The target is the cytotoxic translational repressor of a toxin-antitoxin stability system from Ferranicluibacter rubi.

Target sequence: MKRVAYSKQAESYLKRVQPRRRKAIVEKIEAYARGESVDAKPLKGGAMVRIRIGGDRAIVDSLTALVIVVKVGPRGDVYKE

Starting nanobody, numbered sequentially along the chain: QVQLQESGGGLVQAGGSLRLSCAASGRTFSDYAMGWFRQAPGKEREFVTAISQSGVLTNYADSVKGRFTISRDNAKNTAYLQMNSLKPEDTAVYYCAGSRFYSRELSVGVAYWGQGTQVTVSS

Predicted starting complex, target first:
């Protein structure tokens, strides 16, 4: 399993959402890190991957041994700078 | 830069309790996930517990689950480790650590380490 690391921005969003949504997001990212099939696709530019979790999206940088969760947010907001 | 200073260590009998504090200097404490590690003489440093930047995510080593509780007060720039039901095996130097990334074992990007505080549990 790749290690999963959360940025401040991602963690702040997880704080704000209902516990059920938080659990779902964490579990899906961990499934991705285990190599399980999830709804994920590369973003333009090639460095990042977008994972879909219901109405939420996670932007991750997936390295050989590490998944850095850069940002989490609702659809539409996750791409804002 | 952030400096971390542990306090609250000491000598305690088995079954007893201690509360460690990790005071952080600087105004960016809330940007950091925090954790505690420990190192007994002749052993490798081991993970004890971690808490995310806001406190919403936590993780504990199996050896301390149910006995230790990590918390933080971002208004006071301080992280805490409440240690209950202490055992001689808990004897170690305890270090607090800070990272911009939360991970289950605080194993990614640890940027700051405290100086350590000795905890000794006698039988």
């Amino acid at each position: 399993m790749k290690r999963v690391a959360y940025s401040k921005q991602a963690e702040s969003y997880l704080k704000r959402v209902q516990p059920r949504r938080r659990k779902a997001i964490v579990e899906k990212i961990e499934a991705y890190a285990r190599g399980e099939s999830v709804d994920a696709k590369p973003l333009k530019g090639g460095a990042m991957v977008r994972i879909r979790i219901g109405g939420d999206r996670a932007i991750v940088d997936s390295l050989t041994a590490l998944v850095i969760v850069v940002k989490v947010g609702p659809r539409g907001d996750v791409y804002k700078e | 830069q952030v400096q971390l200073q542990e306090s609250g260590g000491g000598l305690v009998q088995a079954g007893g309790s201690l509360r460690l504090s990790c005071a952080a200097s600087g105004r960016t404490f809330s940007d950091y996930a925090m954790g505690w590690f420990r190192q007994a003489p002749g052993k490798e440093r081991e993970f004890v517990t971690a808490i995310s930047q806001s406190g919403v995510l936590t993780n504990y080593a199996d050896s301390v689950k149910g006995r230790f509780t990590i918390s933080r007060d971002n208004a006071k720039n301080t992280a805490y480790l409440q240690m209950n039901s202490l055992k001689p095996e808990d004897t170690a130097v305890y270090y607090c650590a800070g990272s911009r990334f939360y991970s289950r074992e605080l194993s990614v990007g640890v940027a700051y380490w405290g100086q350590g505080t000795q905890v000794t549990v006698s039988s």

Every structure and every shift in binding described here is computed, not measured.

## Candidate 1: G55I

Gly55, in the nanobody's CDR2, only grazes target Glu11. With isoleucine there, the design is predicted to bind far more weakly, and no reliable binding pose emerges. The loop may need glycine's backbone freedom, which a branched side chain takes away.

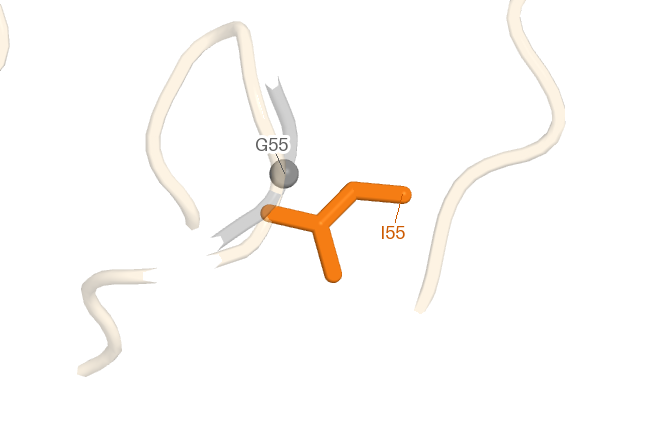
G55I, with the old side chain gray and the new one orange; target residues, blue in these close-ups, are too distant to appear here. Each close-up shows one of several predicted models, with close polar atoms joined by dashes; the text goes by what most predictions agree on, which may be fewer bonds.

## Candidate 2: S107P

The template is still the starting design, whose CDR3 Ser107 lightly brushes target Arg3. Proline reduces predicted binding. Its contact with Arg3 is just as faint, so the cost may come from constraining the backbone.

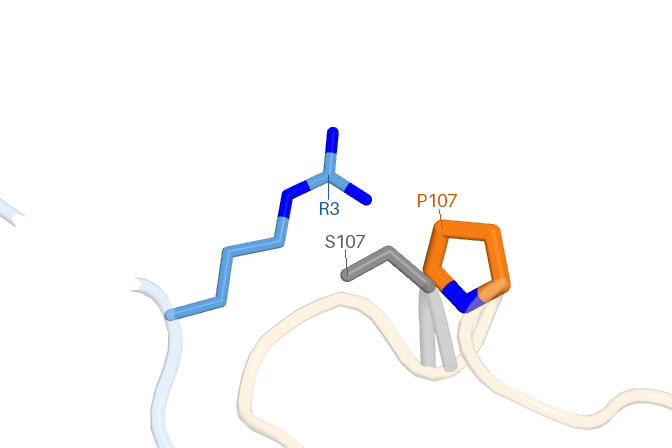
S107P beside target Arg3.

## Candidate 3: S54D+S107G

CDR2 Ser54 hydrogen-bonds to target Glu11 through both backbone and side chain and rests against target Lys15, while Ser107 skims target Arg3. The modelled interaction gets much weaker, with no dependable pose. Aspartate could be repelled by Glu11, though the glycine may also contribute.

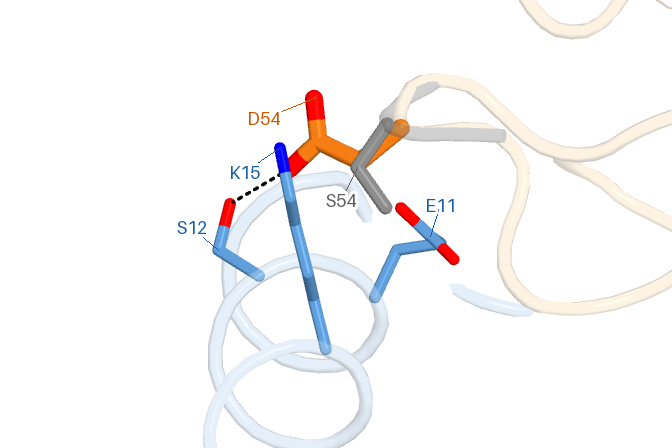
S54D with target Glu11, Ser12 and Lys15.

## Candidate 4: L57E+R104Q

CDR2 Leu57 lies against target Tyr6 and Arg22, and CDR3 Arg104 has marginal contact with target Val4 and Glu30. Predicted binding is sharply reduced, and the nanobody cannot be placed with confidence. Putting a charge on a largely hydrophobic patch could be costly, as could removing a positive charge near Glu30.

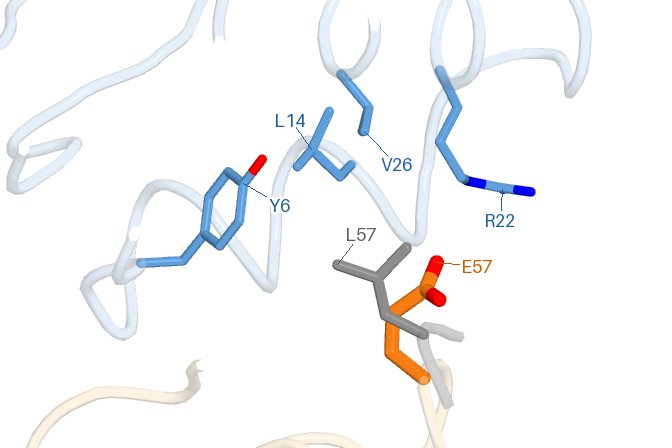
L57E among target Tyr6, Leu14, Arg22 and Val26.

## Candidate 5: S30D+R100N

CDR1 Ser30 just reaches target Lys8, and CDR3 Arg100 grazes target Tyr6, Ser7 and Lys8. This pair is predicted to bind much more weakly and yields no trustworthy complex. Such faint original contacts do not explain the loss.

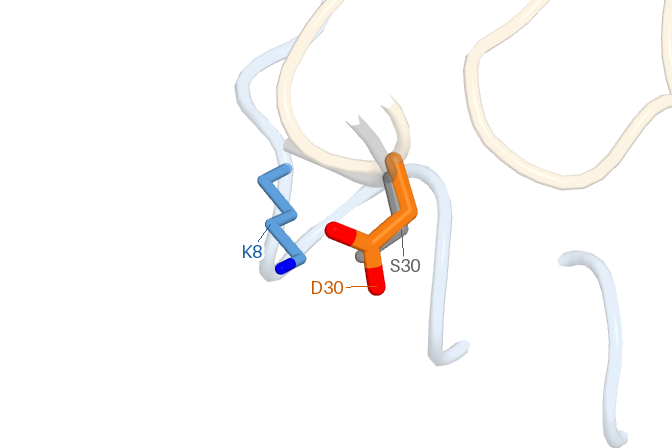
S30D near target Lys8.

## Candidate 6: R100S+S107Y

Both CDR3 residues are peripheral, Arg100 near target Tyr6, Ser7 and Lys8, and Ser107 near target Arg3. The modelled interaction gets weaker. Ser100 keeps only faint contact with Tyr6 and Lys8, while Tyr107 settles against Arg3. That added contact is evidently not enough, and either change could carry the penalty.

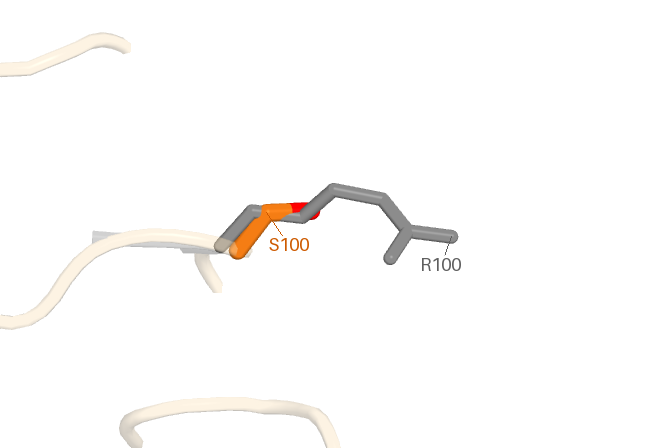
R100S, with no target residue near enough to be drawn.

## Candidate 7: F101L+S103R

In CDR3, Phe101 covers target Ala5, Tyr6, Ser7 and Ile68, and Ser103 sits against target Ala5. Predicted binding falls steeply, leaving no credible pose. A long, charged arginine may fit poorly beside Ala5, but this pair cannot separate that from the loss of the aromatic ring.

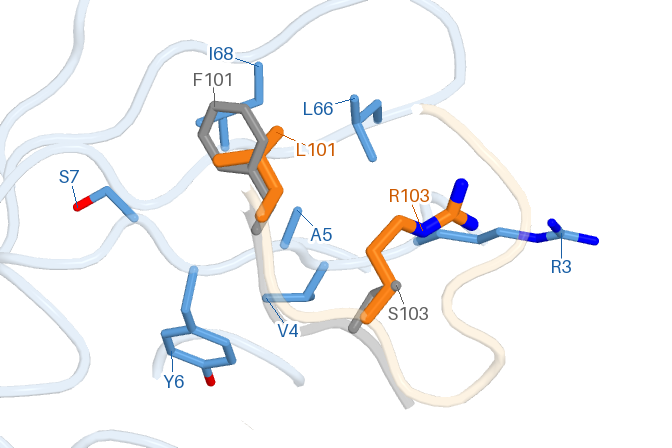
F101L+S103R facing target residues Arg3 through Ser7, Leu66 and Ile68.

## Candidate 8: S103W

Here Ser103, which contacts target Ala5, changes alone. The candidate is predicted to bind far more weakly, and its placement on the target is uncertain. Space beside this target strand is probably too limited for tryptophan, which also makes arginine the likelier problem in the previous pair.

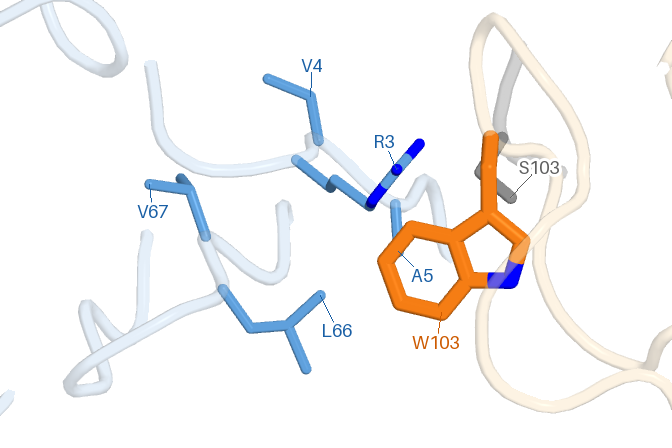
S103W with target Arg3, Val4, Ala5, Leu66 and Val67.

## Candidate 9: L57M

Leu57 of CDR2, in contact with target Tyr6 and Arg22, becomes methionine. Predicted binding is improved, and this becomes the template.

Met57 keeps Tyr6 and trades Arg22 for target Glu11 and Leu14. Nanobody Gln53 also gains a hydrogen bond to the Tyr6 backbone. A flexible, unbranched hydrophobic chain probably reaches between the target's strand and helix more easily than leucine does.

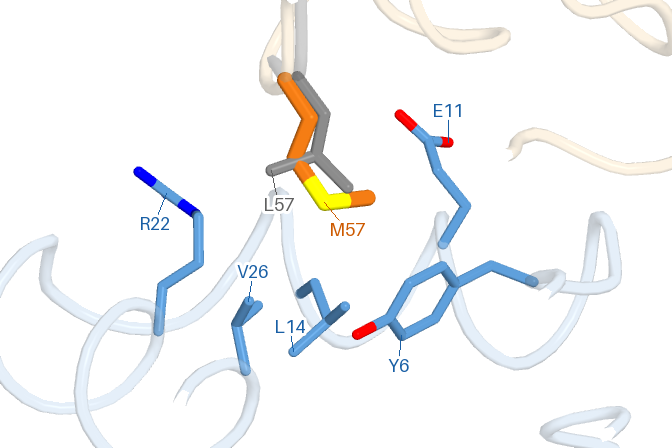
L57M among target Tyr6, Glu11, Leu14, Arg22 and Val26.

## Candidate 10: M57A

The template's Met57 touches target Tyr6, Glu11 and Leu14. With alanine, the modelled interaction gets much weaker and no convincing pose remains. A methyl group presumably leaves this patch unfilled. Taken with the leucine and glutamate variants, this suggests a need for both length and hydrophobic character.

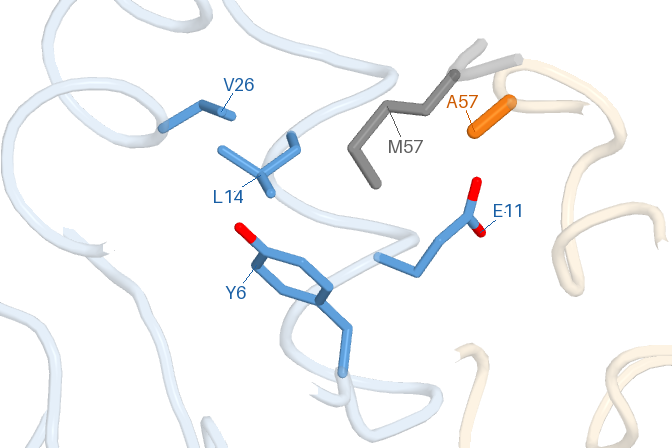
M57A with target Tyr6, Glu11, Leu14 and Val26.

## Candidate 11: S54G+F101L

Ser54 makes two kinds of hydrogen bond to target Glu11 and leans on target Lys15, while Phe101 spans target Ala5, Tyr6, Ser7 and Ile68. The design is predicted to bind more tightly, so both changes join L57M in the template.

Gly54 hydrogen-bonds through its backbone to Glu11 and Lys15. Nanobody Gly55 adds a backbone hydrogen bond to Glu11, and neighboring Val56 now contacts that residue too. Leu101 retains Ala5, Ser7 and Ile68 but gives up Tyr6, and the nanobody's Arg104 loses a salt bridge with target Glu30. Glycine may let CDR2 wrap more closely around Glu11, although neither change is tested alone.

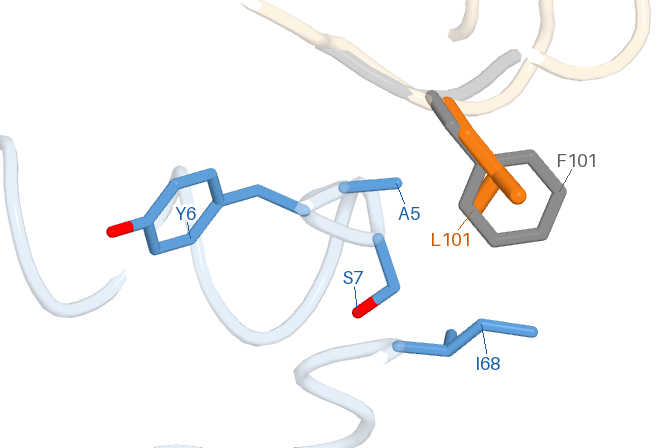
F101L against target Ala5, Tyr6, Ser7 and Ile68.

## Candidate 12: D31E+G54A

CDR1 Asp31 is in slight contact with target Lys8, and the Gly54 backbone bonds to target Glu11 and Lys15. Predicted binding is greatly reduced.

Glu31 now lies against Lys8, and Ala54 keeps the backbone bonds while adding contact with Lys15. Nanobody Ser30 loses a backbone hydrogen bond to Lys8. These shifts hardly account for so large a drop; strain in either loop is possible.

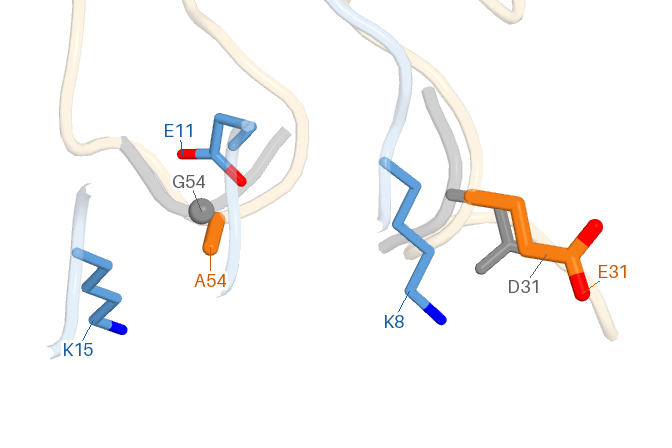
D31E+G54A with target Lys8, Glu11 and Lys15.

## Candidate 13: V56K

CDR2 Val56 nestles against target Glu11, Lys15 and Arg22. Lysine makes the modelled interaction far weaker, with no reliable docking arrangement. Despite the nearby glutamate, a positive charge probably suffers beside Lys15 and Arg22, where valine offers a compact, neutral surface.

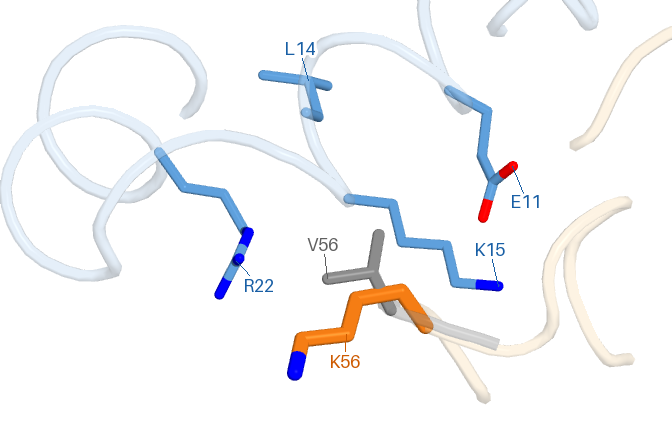
V56K among target Glu11, Leu14, Lys15 and Arg22.

## Candidate 14: Q53H+S103F

CDR2 Gln53 hydrogen-bonds to the backbone of target Tyr6 and touches target Lys8 and Glu11, while Ser103 meets target Ala5. This candidate is predicted to bind more weakly.

His53 retains only Lys8, and Phe103 contacts Ala5 and target Leu66. On the nanobody, Arg104 regains its salt bridge to target Glu30, but Ser30 and Ser107 lose backbone hydrogen bonds to target Lys8 and Arg3, respectively, and Val108 leaves Ala5. Losing glutamine's hydrogen bond could be responsible, as could the phenyl ring displacing CDR3.

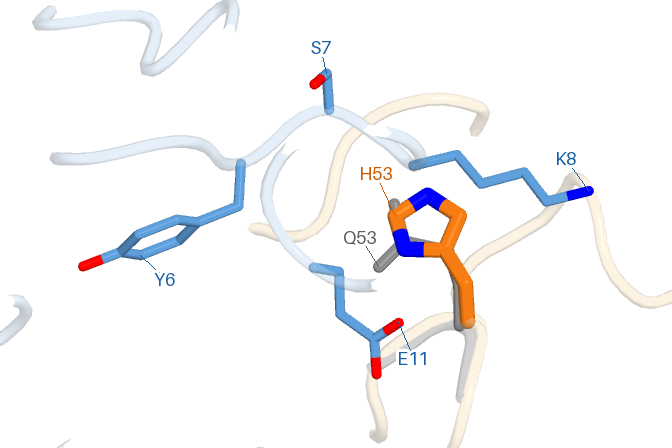
Q53H with target Tyr6, Ser7, Lys8 and Glu11.

## Candidate 15: S107Y

In the current template, the Ser107 backbone hydrogen-bonds to target Arg3. With tyrosine as the only change, predicted binding is reduced.

Tyr107 lies against Arg3 and target Leu66, but the hydrogen bond is gone. Nanobody Leu101 picks up target Tyr6, while Val108 loses target Ala5. The ring seems to gain its contacts by shifting the loop out of a more favorable position.

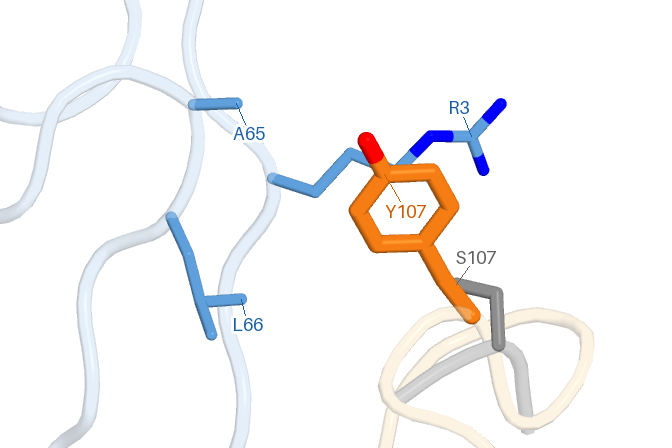
S107Y beside target Arg3, Ala65 and Leu66.

## Candidate 16: S107N

Ser107, with its backbone bond to target Arg3, now becomes asparagine. The modelled interaction gets stronger, and the change is kept.

Asn107 preserves the bond, and nanobody Val108 gains contact with Arg3. A modest polar side chain may support this loop shape better than proline or tyrosine, since asparagine shows no new contact of its own.

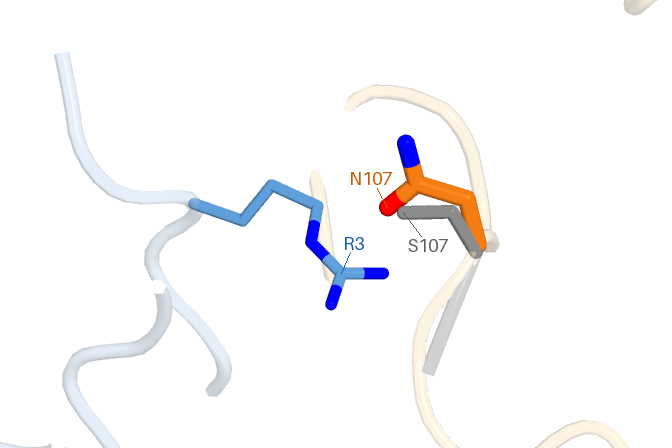
S107N next to target Arg3.

## What the target wants

The best design overall carries S54G+L57M+F101L+S107N. It is predicted to bind far more tightly than the starting nanobody, with a confidently modelled interface.

Final sequence: QVQLQESGGGLVQAGGSLRLSCAASGRTFSDYAMGWFRQAPGKEREFVTAISQGGVMTNYADSVKGRFTISRDNAKNTAYLQMNSLKPEDTAVYYCAGSRLYSRELNVGVAYWGQGTQVTVSS

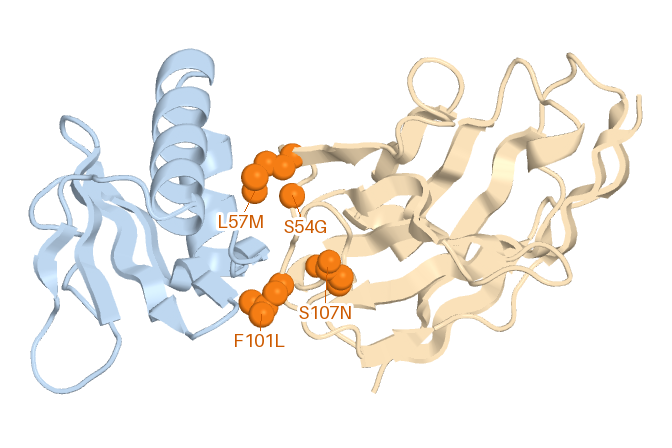
The final complex, with the target pale blue, the nanobody pale orange and side chains that differ from the start as orange spheres.

In CDR2, the predictions favor a close fit around target Glu11, with hydrogen bonds from Ser52 and the backbones of Gly54 and Gly55. They favor compact, neutral Val56 beside target Lys15 and Arg22, and a long, flexible hydrophobic residue, Met57, against target Tyr6 and Leu14. Gln53 adds a bond to the Tyr6 backbone, and CDR1 Asp31 forms a salt bridge with target Lys8.

CDR3 follows the target's first strand, where Tyr102, never varied here, pairs backbone to backbone with Tyr6. The favored arrangement has hydrophobic Leu101 at target Ala5 and Ile68, small Ser103 at Ala5, and polar Asn107 bonding through its backbone to target Arg3, with Val108 covering target Arg3, Ala5 and Leu66.

On the nanobody, the predictions argue against isoleucine at 55, lysine at 56, alanine at 57, bulk at 103, and proline or tyrosine at 107. Acidic residues at 54 and 57 also look unfavorable, though they appear only in paired changes. Extra contact from a larger side chain often fails to improve predicted binding here, so the safer course is to preserve the backbone hydrogen bonds of both loops.